A tryptophan, set in a strand among hydrophobic side chains and close to an acidic loop, marked the site on this DUF1491 family protein from Alphaproteobacteria. The starting binder, a 68-residue miniprotein, laid two helices across it.

Target sequence: MSAFIHKKGDPDAGAIFLELESDRDSVQLLHRRFDFDENEIWECLNKGEPQPAYIISEQIEREITSDPDCWVISVQDKQARNIFKLSSEV

Starting binder: HEGPAARRVRVRALRRRLKIIESYLRIVATLMRIQAENGPNERHARIVTETRATLRVRRAEVLAQLAQ

All structures and outcomes here came from computation, not from experiment. Each step changed binder residues in the parent, meaning the best design up to that point.

## Step 1: R16->V and I20->A

For this variant, binding was expected to be weaker than the parent's. In the first helix, R16 had formed a salt bridge with target E38, and I20 had rested against target F34. Valine only grazed E38 and alanine had no lasting partner, so either loss could have been responsible.

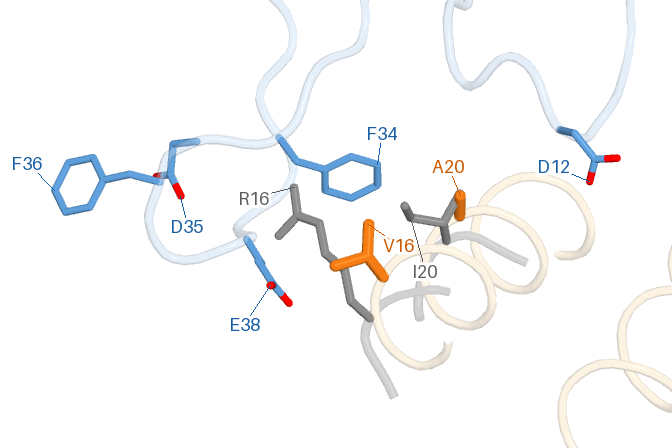
R16->V and I20->A near target F34 and E38, with old side chains gray, new ones orange and target residues blue. Here and below, any dashes link polar atoms that lie close in one sampled model; the text counts only contacts that most of the models share.

## Step 2: S23->M and E50->D

Compared with the parent, this binder showed essentially no change in predicted affinity. Methionine traded serine's hydrogen bond to target R32 for packing against R32 and F34, while I20 lost hold of F34, perhaps an even exchange. In the second helix, E50 had only brushed target K8, leaving little to lose. Neither change was kept.

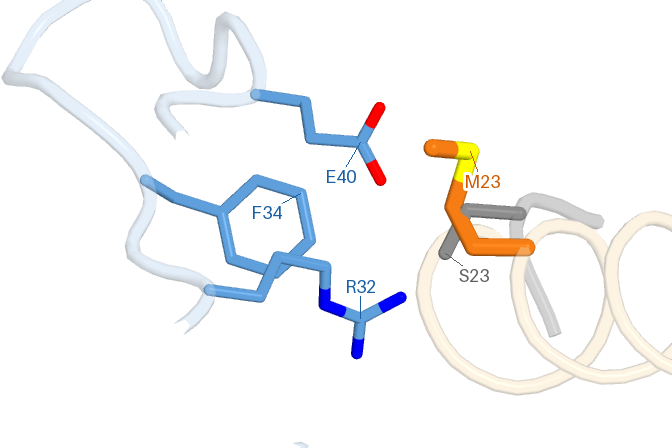
S23->M beside target R32, F34 and E40.

## Step 3: I47->Y

Swapped into the parent, I47->Y left modelled binding about the same. Isoleucine had touched target K8, and the larger ring also reached I5. However, binder H44 lost its contacts with I5, possibly cancelling the gain. The parent stayed.

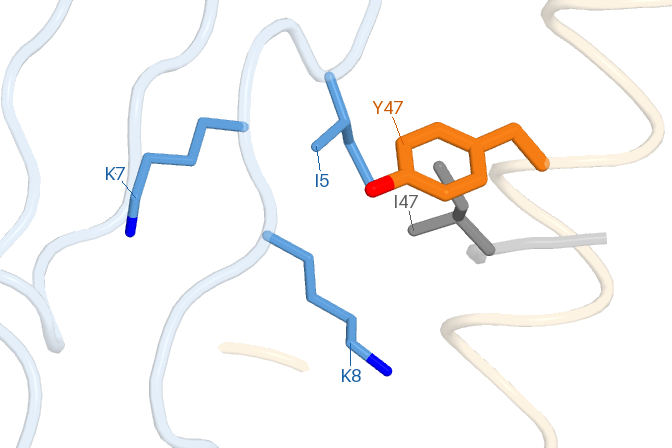
I47->Y with target I5, K7 and K8.

## Step 4: R16->Q and L31->N

Binding was predicted to be far weaker than the parent's, and the complex could not be modelled reliably. L31, in the first helix, had nestled among target I5, I73 and F84, oily surroundings ill suited to an amide. Glutamine also removed the charge that paired with target E38, so the causes could not be separated.

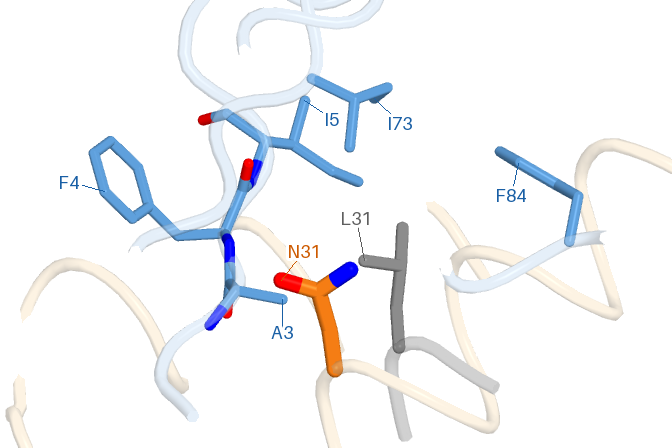
L31->N among target A3, I5, I73 and F84.

## Step 5: Y24->A

The binder carrying Y24->A showed a gain in predicted affinity and became the parent. This first-helix tyrosine had touched target P11, I16 and W71 and hydrogen-bonded to R32 and the G14 backbone, whereas alanine made no stable contact. Those losses did not explain the gain, although removing the ring may have let the helix settle better. Binder S23 acquired a hydrogen bond to target E40, and binder Q35 one to the target's A3 backbone.

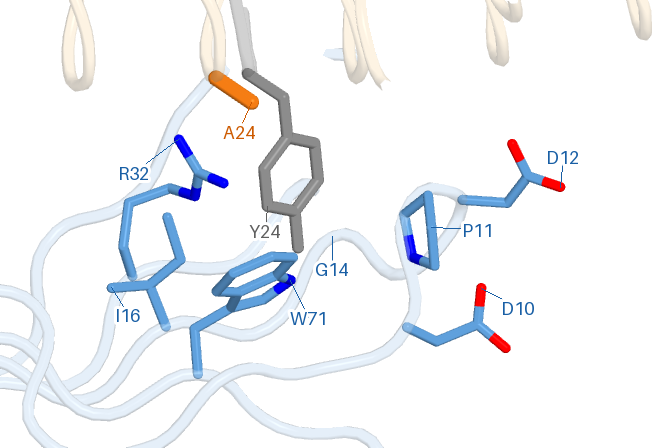
Y24->A facing target P11, G14, I16, R32 and W71.

## Step 6: R17->H and L31->N

Together, these changes severely impaired predicted binding, leaving no trustworthy pose. Histidine, usually neutral, replaced a first-helix arginine that had paired with target D12. Asparagine again replaced the leucine lying against target A3, I5, I73 and F84. Its recurrence cast suspicion on L31->N without isolating it.

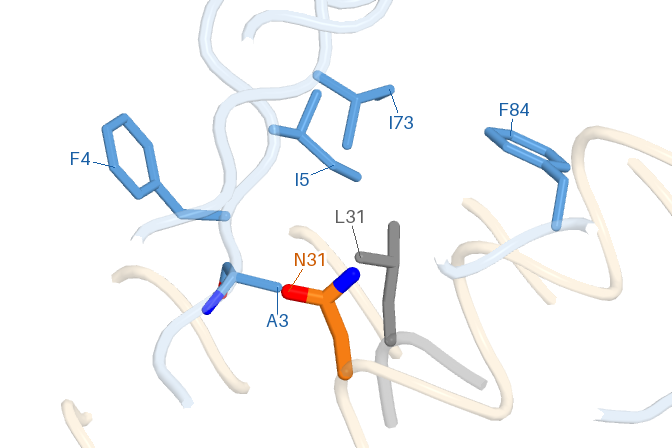
L31->N beside target A3, F4, I5, I73 and F84.

## Step 7: L55->N

For the L55->N variant, binding was expected to be weaker than the parent's. From the second helix, leucine had leaned on target P11, and asparagine hydrogen-bonded to that proline's backbone instead. A polar group must shed water to form such a bond, which probably made it a poor substitute for nonpolar packing.

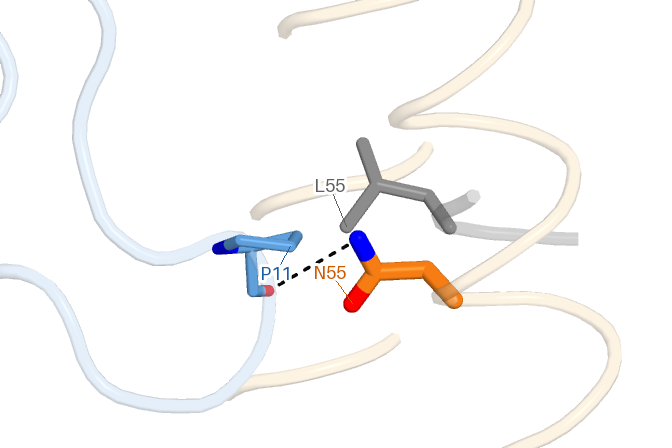
L55->N next to target P11.

## Step 8: I34->K and E50->K

Relative to the parent, this binder lost predicted affinity. Late in the first helix, I34 had fitted against target M1, S2, A3 and I83, of which lysine retained only M1 and I83. K50 found no regular partner and put a positive charge near target K8. Poorer packing, repulsion or both may have mattered.

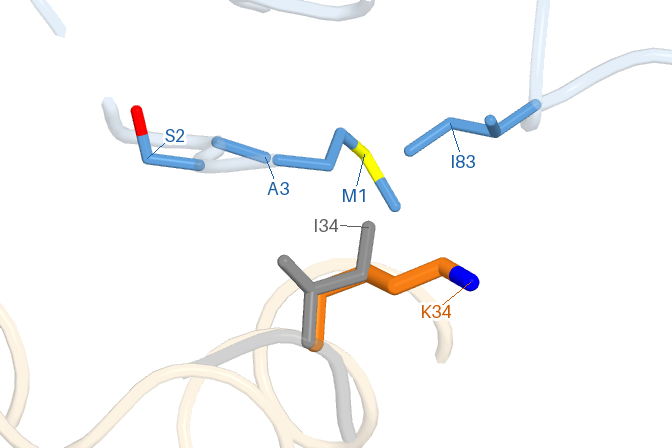
I34->K with target M1, S2, A3 and I83.

## Step 9: N38->G

Placed in the parent, N38->G impaired modelled binding. From the loop between the helices, asparagine had hydrogen-bonded to the backbone of target M1. Glycine lost that contact, and binder Q35 lost its bond to target A3, suggesting that a more flexible loop loosened this end of the interface.

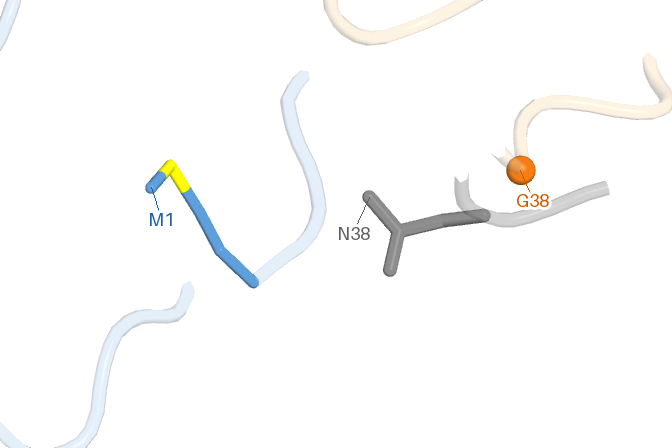
N38->G beside target M1.

## Step 10: L55->R

Binding was predicted to be much weaker than the parent's, with no dependable model of the complex. Leucine had covered target P11, and although acidic D12 lay nearby, arginine apparently could not replace it. As with asparagine, the likely explanation was that the proline ring favored a nonpolar neighbor.

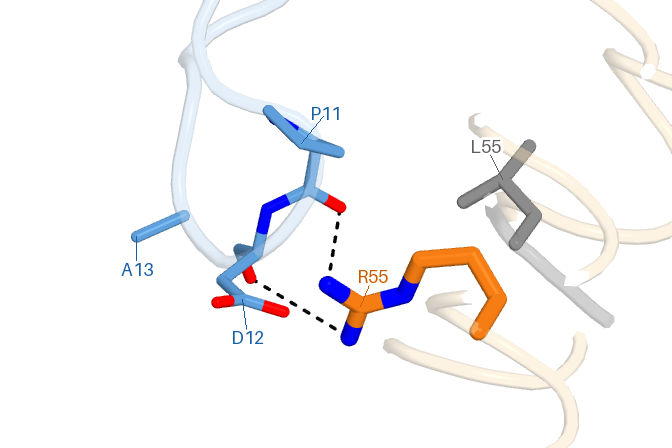
L55->R near target P11, D12 and A13.

## Step 11: L31->K

The binder carrying L31->K showed a large loss of predicted affinity and no credible binding pose. Leucine had occupied the hydrophobic patch of target A3, I5, I73 and F84, where burying a charge would be costly. This single change showed the position's sensitivity, consistent with both asparagine variants.

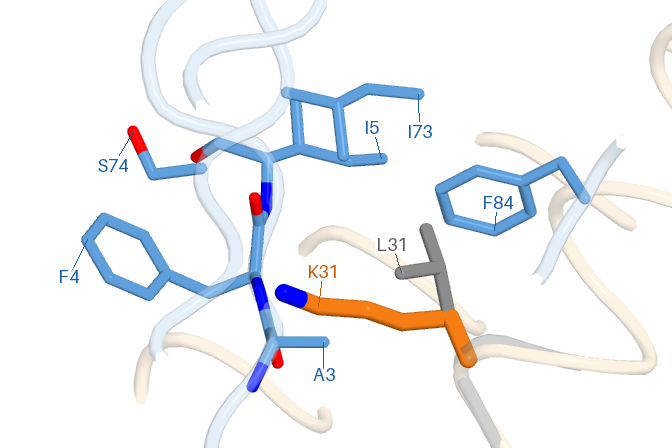
L31->K laid onto the parent's pose, among target A3, I5, I73 and F84.

## Step 12: R17->K

Swapped into the parent, R17->K boosted predicted binding and was carried forward. Arginine's salt bridge with target D12 gave way to simple packing, although lysine kept a positive charge by the acidic loop. Binder N38 likewise went from hydrogen bonding to packing at target M1. These contacts offered no clear reason for the gain.

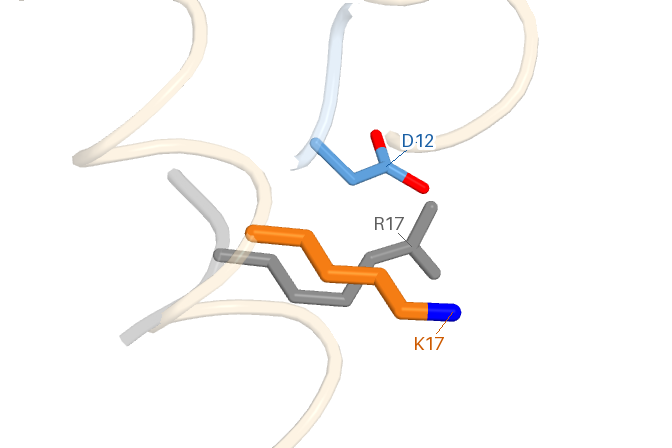
R17->K next to target D12.

## Step 13: V48->L and A53->P

For this variant, binding was expected to be far weaker than the parent's. Leucine touched target I5, as valine had, and position 53 had no persistent target contact before or after. Proline may have distorted the second helix, or the larger leucine may have crowded the interface. At a distance, binder R16 lost hydrogen bonds to the backbones of target F34 and D35.

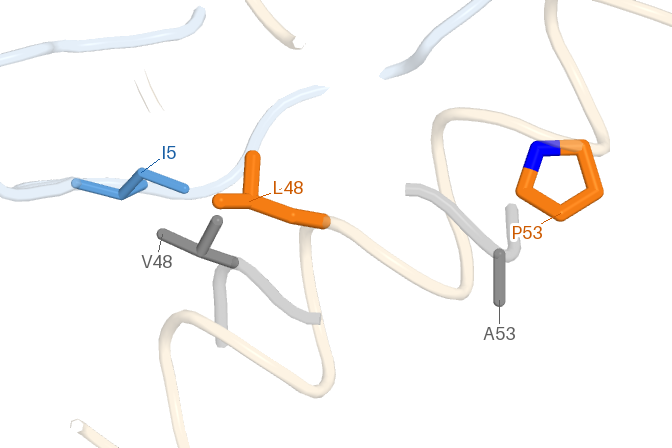
V48->L and A53->P, shown with target I5.

## Step 14: V48->Y

Compared with the parent, the V48->Y binder showed a steep drop in predicted affinity. Tyrosine kept valine's contact with target I5 and added a hydrogen bond to the A3 backbone. Yet binder Q35 lost its own bond to A3, and binder N38 lost touch with target M1. The ring was probably too bulky here, displacing its neighbors.

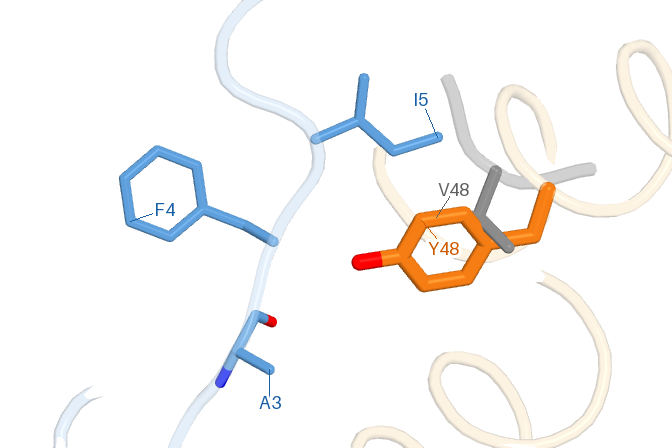
V48->Y against target A3, F4 and I5.

## Step 15: K19->A and I34->L

Introduced together, these changes sharply impaired modelled binding. K19, in the first helix, had lain along target E38 and hydrogen-bonded to its backbone, while alanine merely skimmed E38 and F34. Leucine kept I34's contact with target M1 but missed A3 and I83, suggesting that branching mattered as well as hydrophobicity. Neither change was tested alone.

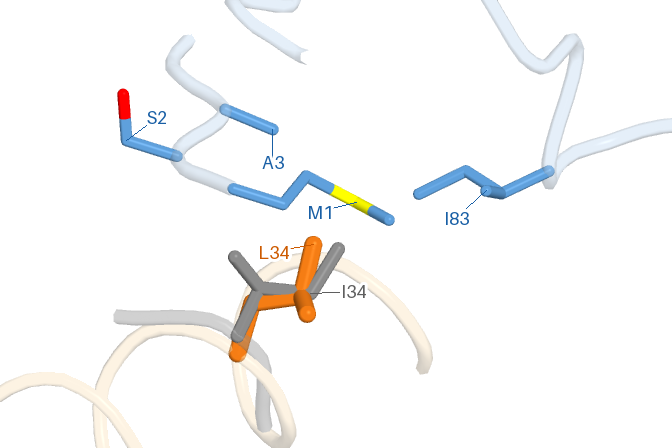
I34->L with target M1, S2, A3 and I83.

## Step 16: T30->Y

For the T30->Y variant, binding was expected to be weaker than the parent's. Threonine, in the first helix, had sat against target I83 and F84. Tyrosine held neither, and binder L31 also lost F84, so the ring seemingly could not fit where the compact side chain had.

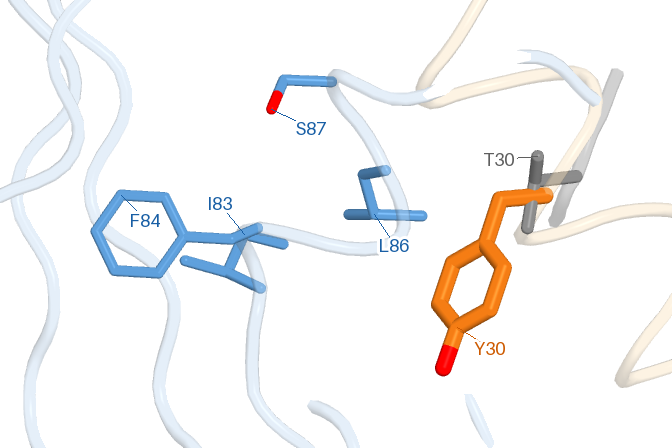
T30->Y near target I83, F84, L86 and S87.

## Step 17: A24->H and V48->T

Against the parent, this binder gained predicted affinity, and both changes were kept. Where alanine had lacked a partner, histidine met target I16 and W71 and hydrogen-bonded to W71 and the A13 backbone. Its ring, smaller than the original tyrosine's, may have suited the space better. Threonine preserved valine's size but only grazed target I5. The contacts pointed toward histidine, but its contribution was not isolated.

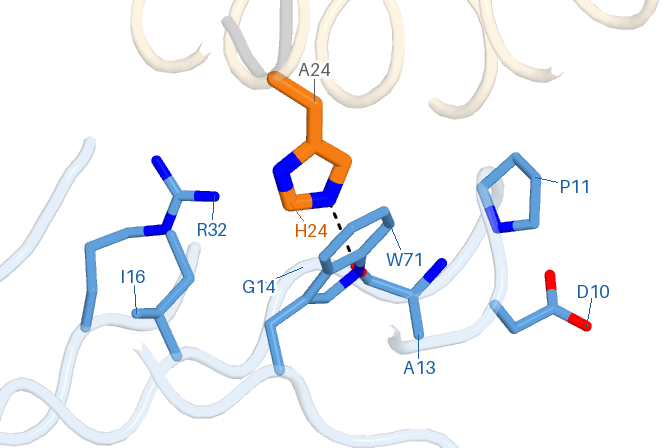
A24->H among target A13, G14, I16 and W71.

## What the target wanted from a binder

The best design came from step 17 and differed from the start by R17->K, Y24->H and V48->T. Its interface was modelled with confidence, and its predicted binding was far stronger than the starting binder's.

Final binder: HEGPAARRVRVRALRRKLKIIESHLRIVATLMRIQAENGPNERHARITTETRATLRVRRAEVLAQLAQ

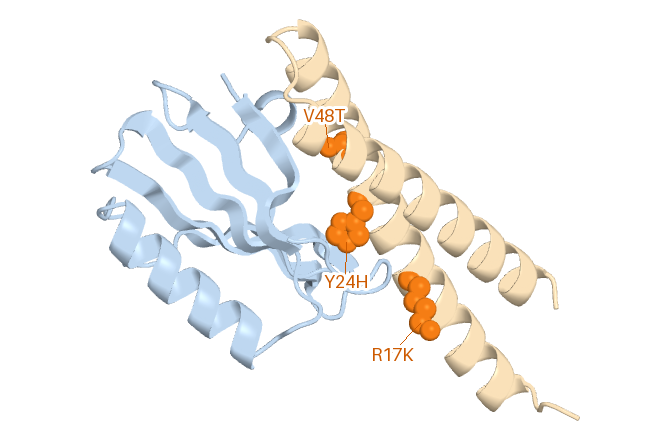
The final complex, with the target pale blue, the binder pale orange and side chains that differ from the start as orange spheres.

The predictions favored nonpolar anchors: binder L31 against target A3, I5 and F84, and binder L55 against target P11 and W71. Compact T30 suited target F84, and I34 appeared to suit target M1, A3 and I83. Facing W71, binder position 24 did better with alanine than tyrosine, and better again with histidine accompanied by T48.

Around this core, the predictions favored lysine at binder position 17 beside target D12, and asparagine over glycine at 38. Evidence from paired changes also supported keeping binder R16 and K19 by target E38, and I20 by target F34.

The models argued against polar or charged side chains at 31 and 55, bulky rings at 30 and 48 and, less certainly, proline within the second helix. An added hydrogen bond did not ensure better predicted binding when the surrounding fit suffered.